Biochemist: The target is 2-amino-4-hydroxy-6-hydroxymethyldihydropteridine diphosphokinase from Actinomycetota: MRAFLGLGSNLGDRQAHLRTAVAGLPDVVAVSPLYETDPVGGPPQGAYLNAVVELDSDRSPRQLLSLAQELEVRAGRCRAERFGPRTLDIDVLLVGDLTVDEPDLVVPHPRMWQRRFVVAPLGDLAPDVVPVGALEASEGTVRRLTLTLSLNEVGGRDR

The starting minibinder is: SYRYNRELDRKFSNRELDILENINNALAESGDIELMAKEVIKHLPDKDIDDIVLFFKIMGDMPDDKAAELKAKLEAELKKLQ

Predicted structure:
């Protein structure tokens, strides 16, 4: 099944956090261009880096969420019980045509089409899954970067 | 954060969640709970304080003692506006 995960980081070495996340994911077939995303509200802070990853995976949505949470904990360099900022966010966006409606997991992700930092990179990977007009209707200020995460460098499916 | 929680999804808009995530990312490591409360009230003066505290407990993994401090600081900041 084609699965799509959203990646985000705005703290520390943002690119390294995203590269580590991609390296920890099984069955990666593609990674979008990186986007820089302006934070909304709050005190002055650096922009986010965002990307979308495409998997060809037999894992369930619940299994993908569990893996994402494990990678988030690993990237935080914090124990799971520590209070602090999130250095890496991984969201389950789409898993084939599956639907999930659970208290802590909804697939398709219920906010994905409102978020330009999801819609823009997803449109670069898989324009066929993006609804017509979704990019224009999405919100947020994003900038597409020329910097990319190479699959050969992250140890994905090329083995 | 992209971590879904049905209770938070019912209580907050996308914009409100993004604001709270940005406040957490900018300020949580410092432990400056007073500044966090000021930033929250500045941007979200009309939100229920208990709902705000719930966000930081769920998404920020805020321990109970820090959550109690945040609630007290939010109440104090809100009173300054009234």
């Amino acid at each position: 099944m084609r699965a799509f995960l959203g990646l985000g980081s705005n703290l520390g070495d943002r690119q390294a956090h995203l590269r580590t996340a991609v390296a920890g994911l099984p069955d990666v077939v593609a990674v979008s261009p990186l986007y820089e995303t302006d934070p909304v509200g709050g005190p002055p802070q650096g922009a986010y880096l965002n990307a979308v990853v495409e998997l060809d995976s037999d894992r369930s949505p619940r299994q993908l969420l569990s893996l994402a949470q494990e990678l988030e904990v690993r990237a935080g360099r914090c124990r799971a019980e520590r209070f602090g900022p999130r250095t890496l966010d991984i969201d389950v966006l789409l898993v084939g045509d599956l639907t999930v409606d659970e208290p802590d997991l909804v697939v398709p992700h219920p906010r994905m089409w409102q978020r330009r930092f999801v819609v823009a990179p997803l449109g670069d990977l898989a324009p066929d899954v993006v609804p017509v007009g979704a990019l224009e209707a999405s919100e947020g200020t994003v900038r597409r970067l020329t910097l990319t995460l190479s699959l050969n460098e992250v140890g994905g499916r090329d083995r | 954060s992209y971590r879904y929680n049905r209770e938070l999804d019912r209580k907050f808009s996308n914009r409100e969640l993004d604001i709270l995530e940005n406040i957490n990312n900018a300020l949580a490591e410092s432990g400056d709970i007073e500044l966090m409360a000021k930033e929250v009230i500045k941007h979200l003066p009309d939100k229920d304080i208990d709902d705000i505290v719930l966000f930081f407990k769920i998404m920020g993994d805020m321990p109970d003692d820090k959550a109690a401090e945040l609630k007290a600081k939010l109440e104090a900041e809100l009173k300054k506006l009234q």

Structural biologist: Every structure and binding outcome here is computed rather than measured.

Biochemist: Binder Asn14 hydrogen-bonds to and rests against target Arg111. Is N14T neutral for binding?

Structural biologist: No, it's predicted to be very detrimental. No reliable pose emerges, so contacts can't explain the loss.

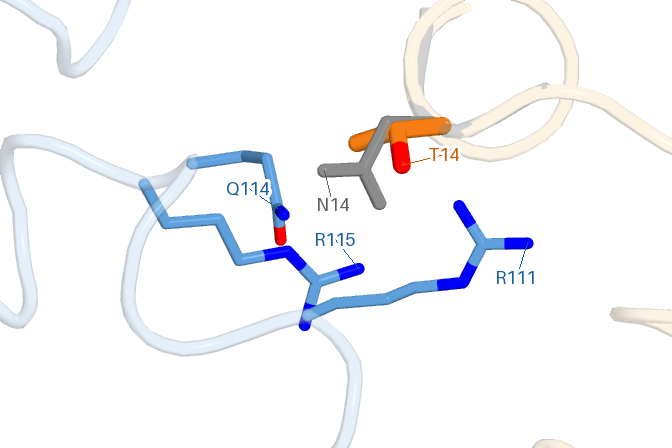
N14T overlaid on the earlier pose near target Arg111, Gln114 and Arg115, with the old side chain gray, the new orange and target residues blue. Only one of the repeated predictions is pictured each time, with dashes for its possible hydrogen bonds; the discussion ignores those that don't recur across predictions.

Biochemist: Besides Asn14's contact, binder Glu29 meets target Pro85, and binder Asp61 grazes target Arg82 and Phe83. Could N14L+E29D+D61S cost some grip?

Structural biologist: Yes, the predicted grip loosens. Leucine lies against target Gln114 and Arg115, while the other two positions keep their partners. Losing the hydrogen bond to target Arg111 may contribute.

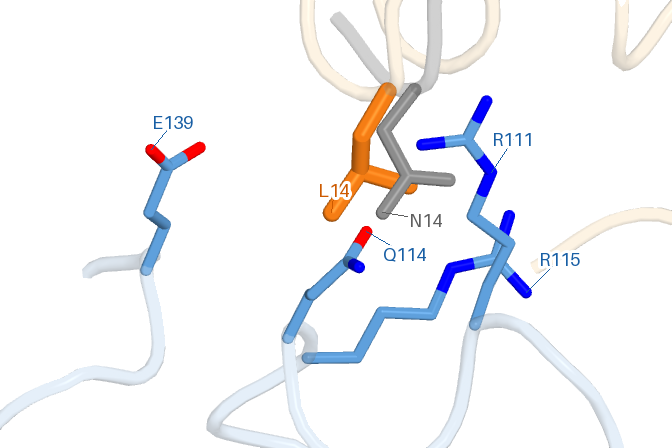
N14L with target Arg111, Gln114 and Arg115.

Biochemist: Consider E29D alone, beside target Pro85. Does it raise, lower or preserve binding?

Structural biologist: It raises predicted binding, becoming the current lead. The shorter acid still meets Pro85, while binder Ile19 and Asn22 shift contacts toward target Gly41. Perhaps their helix settles more comfortably.

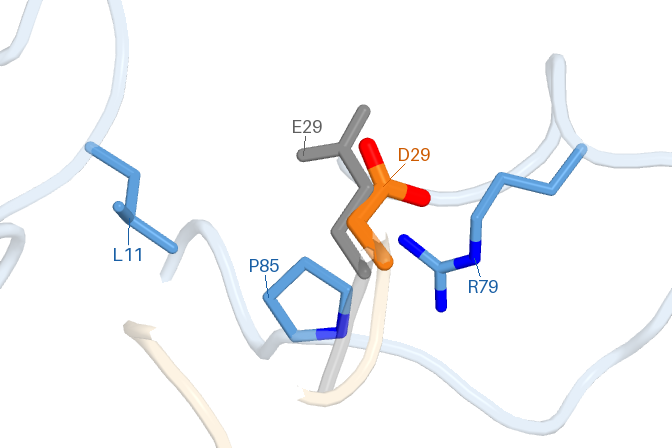
E29D with target Leu11, Arg79 and Pro85.

Biochemist: Binder Glu7 has no lasting target contact. How does E7K affect recognition?

Structural biologist: Predicted recognition is essentially the same, so the current lead stays. Lysine finds no partner either, which probably explains why the charge reversal is tolerated.

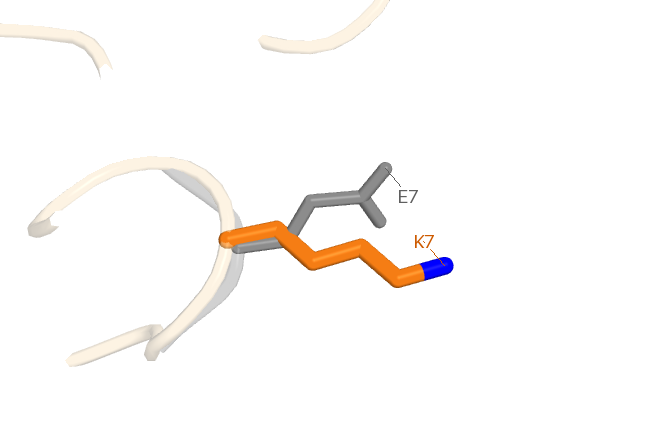
E7K, with no target residue nearby.

Biochemist: Binder Asn24 hydrogen-bonds to target Gly84's backbone, and binder Met59 brushes target Arg86. How does N24H+M59Q look?

Structural biologist: Poor; modelled binding deteriorates. The binder docks differently, and neither new residue holds a contact. Their separate effects are unclear.

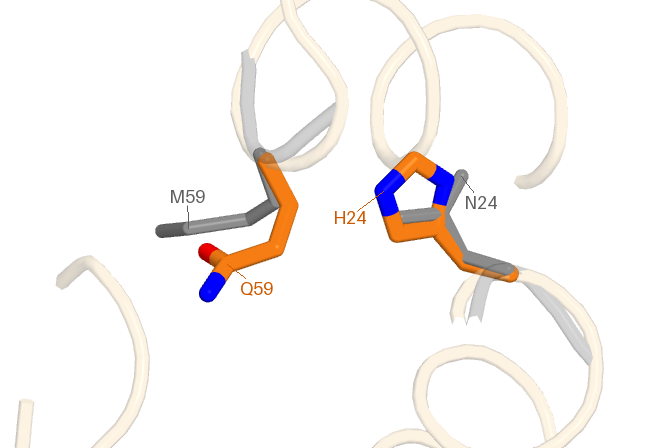
N24H+M59Q, with the old binder overlaid on the new pose and no target residue nearby.

Biochemist: Binder Ser1 hydrogen-bonds to target Asp91 and Arg115. Binder Arg6 forms a salt bridge with target Asp101 and hydrogen-bonds along the backbone from there to Pro103. Rate S1N+R6K.

Structural biologist: Very harmful, the prediction says. Asparagine trades serine's bonds for packing against target Tyr48 and Asp89. Lysine keeps the salt bridge but loses the backbone bonds to target Asp101 and Glu102. Charge alone may not replace arginine's multiple donors, though either substitution could be responsible.

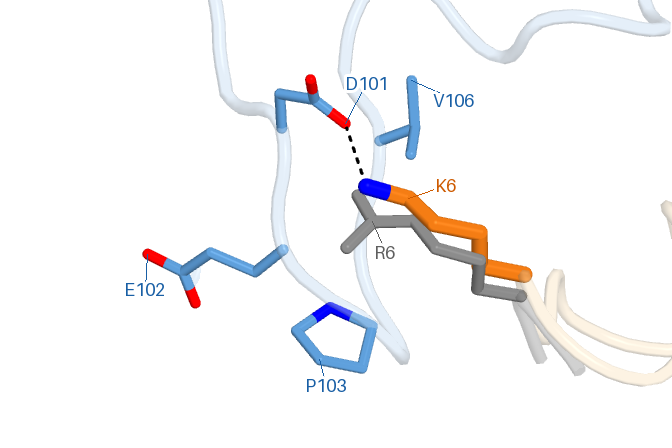
R6K with target Asp101, Glu102 and Pro103.

Biochemist: Target Arg111 forms a salt bridge with binder Asp9 and a hydrogen bond with binder Phe12's backbone. Is D9Q+F12W neutral?

Structural biologist: No, it's predicted to be severely detrimental, with no convincing pose. Glutamine lacks the charge for that bridge, and tryptophan might crowd the loop.

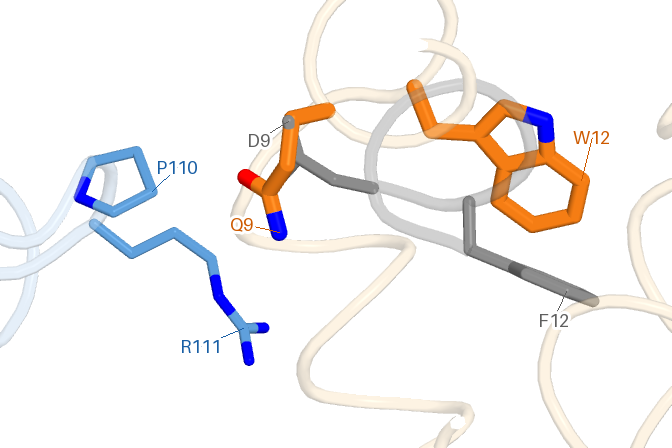
D9Q+F12W with target Pro110 and Arg111.

Biochemist: Binder Arg6 holds target Asp101, binder Asn22 hydrogen-bonds to target Val40, Gly41, Gln45 and Tyr48, and binder Ala26 touches target Pro43. Could R6F+N22L+A26Y weaken the grip?

Structural biologist: Yes, the computed grip loosens sharply, and docking becomes uncertain. Removing two polar side chains and enlarging a small one could each hurt.

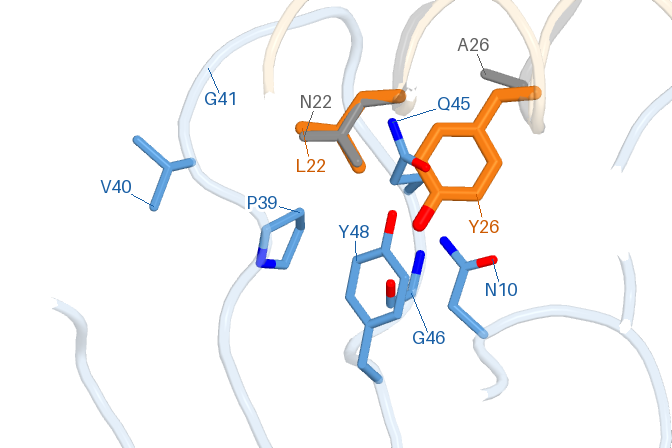
N22L+A26Y overlaid on the earlier pose near target Val40, Gly41, Gln45 and Tyr48.

Biochemist: Binder Ser13 skims target Arg111, while binder Ala28 and Met62 lean on target Phe83. Does S13E+A28T+M62A raise, lower or preserve binding?

Structural biologist: It lowers predicted binding. Those contacts persist, but the resized side chains may fit Phe83 less well. Binder Glu21 also approaches target Asp89, a possible repulsion.

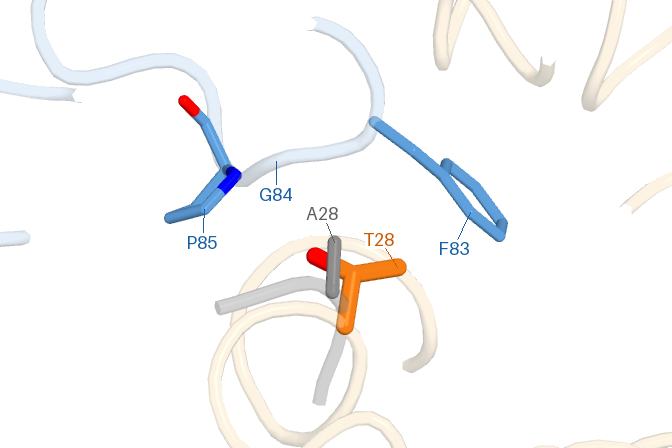
A28T with target Phe83, Gly84 and Pro85.

Biochemist: Binder Arg3 sits near the like-charged target Arg86, and binder Arg15 just reaches target Val40. Can you help me understand R3K+R15E?

Structural biologist: Predicted recognition suffers. Lysine gains salt bridges to target Glu72 and Asp91, while the new glutamate has no steady partner. Binder Tyr2 and Arg6 lose some packing, which may outweigh the gains.

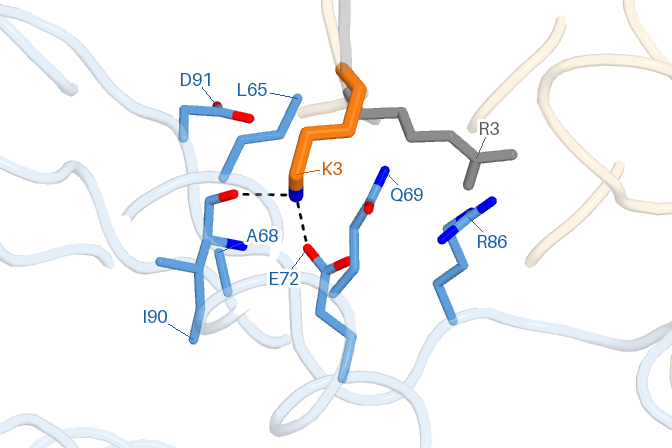
R3K with target Leu65, Glu72, Arg86 and Asp91.

Biochemist: Binder Ser1 and Arg6 engage target Asp91 and Asp101 respectively, and binder Glu39 grazes target Gly42 and Pro43. How does S1G+R6V+E39R look?

Structural biologist: Very poor; expected binding falls steeply, with no dependable pose. Glycine and valine can't make the old side-chain bonds, a plausible cause that isn't isolated here.

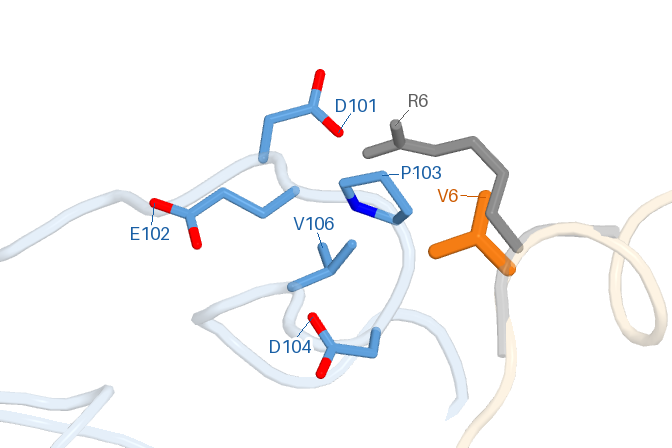
R6V overlaid on the earlier pose near target Asp101, Glu102 and Pro103.

Biochemist: Binder Lys11 has no steady partner, while binder Asn14 and Asn24 bond to target Arg111 and Gly84 respectively. Rate K11L+N14T+N24H.

Structural biologist: Beneficial, by prediction, and all three join E29D in the current lead. Leucine stays out of contact. Threonine hydrogen-bonds to target Arg111 and Gln114, histidine keeps the Gly84 bond while meeting target Phe83, and binder Asp18 gains a salt bridge with target Arg115. This wider network may explain the gain. Yet N14T fares far worse in the starting design, and N24H loses alongside M59Q, so context evidently matters.

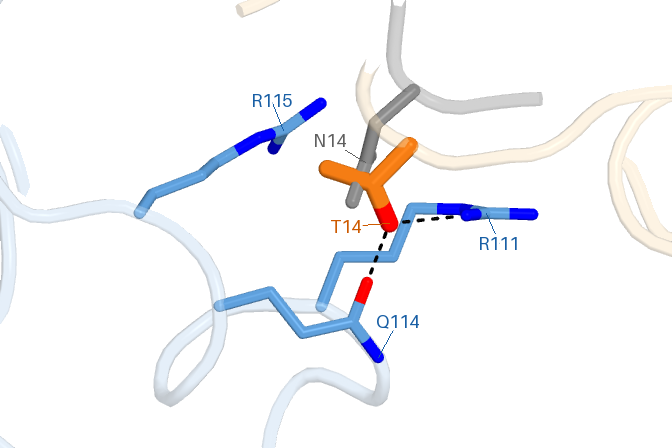
N14T with target Arg111, Gln114 and Arg115.

Biochemist: Binder Asn5 only brushes target Pro103. Is N5L neutral?

Structural biologist: No, it's predicted to be highly detrimental, leaving no trustworthy pose. That faint contact doesn't explain it; asparagine might help shape the binder's loop.

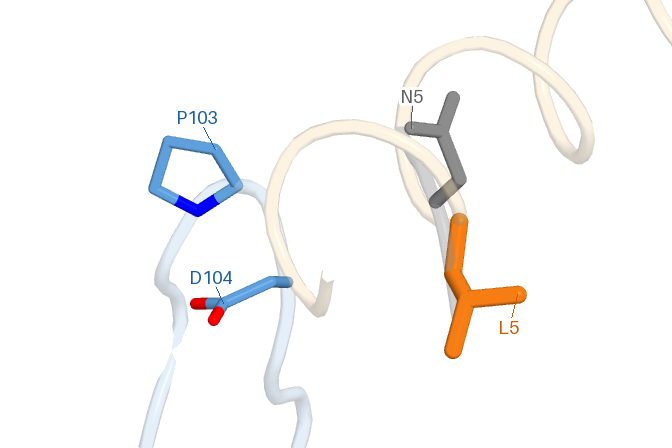
N5L overlaid on the earlier pose near target Pro103 and Asp104.

Biochemist: Binder Ser30, in the second helix, makes no persistent target contact. Could S30E cost any grip?

Structural biologist: No, the modelled grip stays about as before, and the current lead stands. Glutamate likewise remains unengaged.

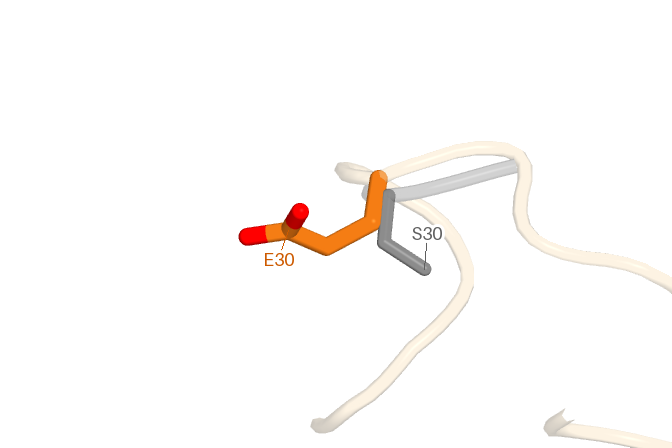
S30E, with no target residue nearby.

Biochemist: Neither Leu8 in the binder's first helix nor Lys66 in its fifth steadily touches the target. What does L8I+K66L do to binding?

Structural biologist: It raises predicted binding, and both enter the current lead. Isoleucine has no partner, but the new leucine reaches target Phe83. Extra nonpolar cover for that ring is a plausible reason, although L8I could contribute.

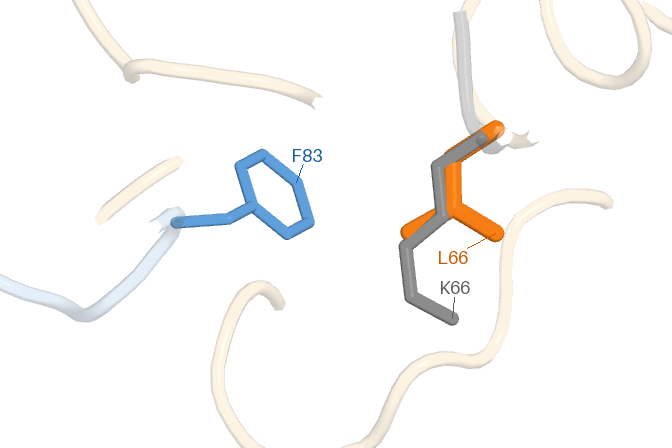
K66L with target Phe83.

Biochemist: Binder Arg6 grips target Asp101 through Pro103, binder Leu11 has no target partner, and binder Met59's backbone bonds to target Arg86. How does R6P+L11K+M59E affect recognition?

Structural biologist: Predicted recognition suffers greatly. Proline merely skims target Pro103, and binder Tyr4 loses some packing. Lysine stays unengaged and glutamate keeps the backbone bond, so arginine's lost network is the likeliest cause.

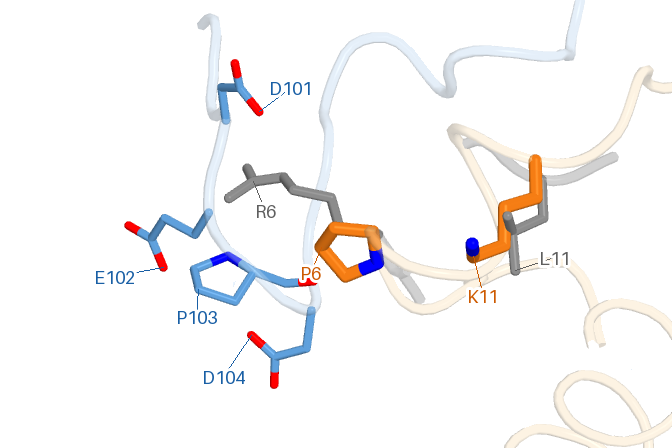
R6P+L11K with target Asp101, Glu102, Pro103 and Asp104.

Biochemist: Which design is best overall?

Structural biologist: The one carrying L8I+K11L+N14T+N24H+E29D+K66L, with a confidently modelled interface and far better predicted binding than the start: SYRYNREIDRLFSTRELDILENIHNALADSGDIELMAKEVIKHLPDKDIDDIVLFFKIMGDMPDDLAAELKAKLEAELKKLQ

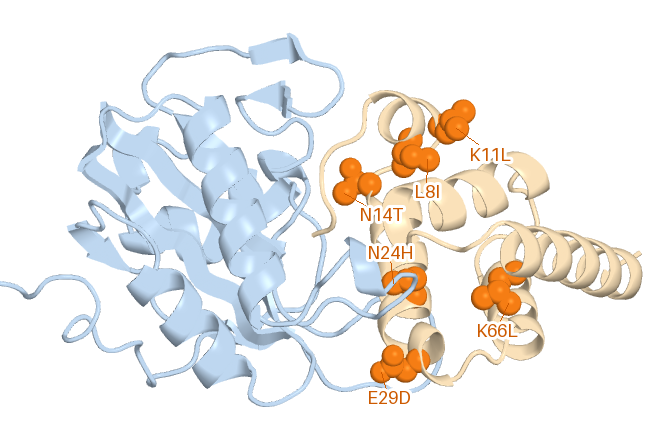
The final complex, with the target pale blue, the binder pale orange and substituted side chains as orange spheres.

Biochemist: What does this target want from a binder?

Structural biologist: The predictions favor polar anchors: binder Ser1 at target Asp91, binder Arg6 along target Asp101 through Pro103, and binder Asp9 and Asp18 opposite target Arg111 and Arg115. Binder position 14 seems to suit a small hydrogen-bonding residue, with threonine succeeding only in some surroundings. Binder Asn22 and Asn25 add bonds to target Tyr48 and Asn10.

For packing, they favor binder Tyr4 against target Pro103 and Pro110, small alanines at binder positions 26 and 28, and aspartate over glutamate at 29. Binder His24, Met36, Met62, Pro63 and Leu66 gather around target Phe83.

Binder positions 7 and 30 tolerate the charge changes tried. The predictions argue against leucine at binder position 5 and, though only from combined substitutions, against replacing its Ser1, Asp9, Asn22 or especially Arg6.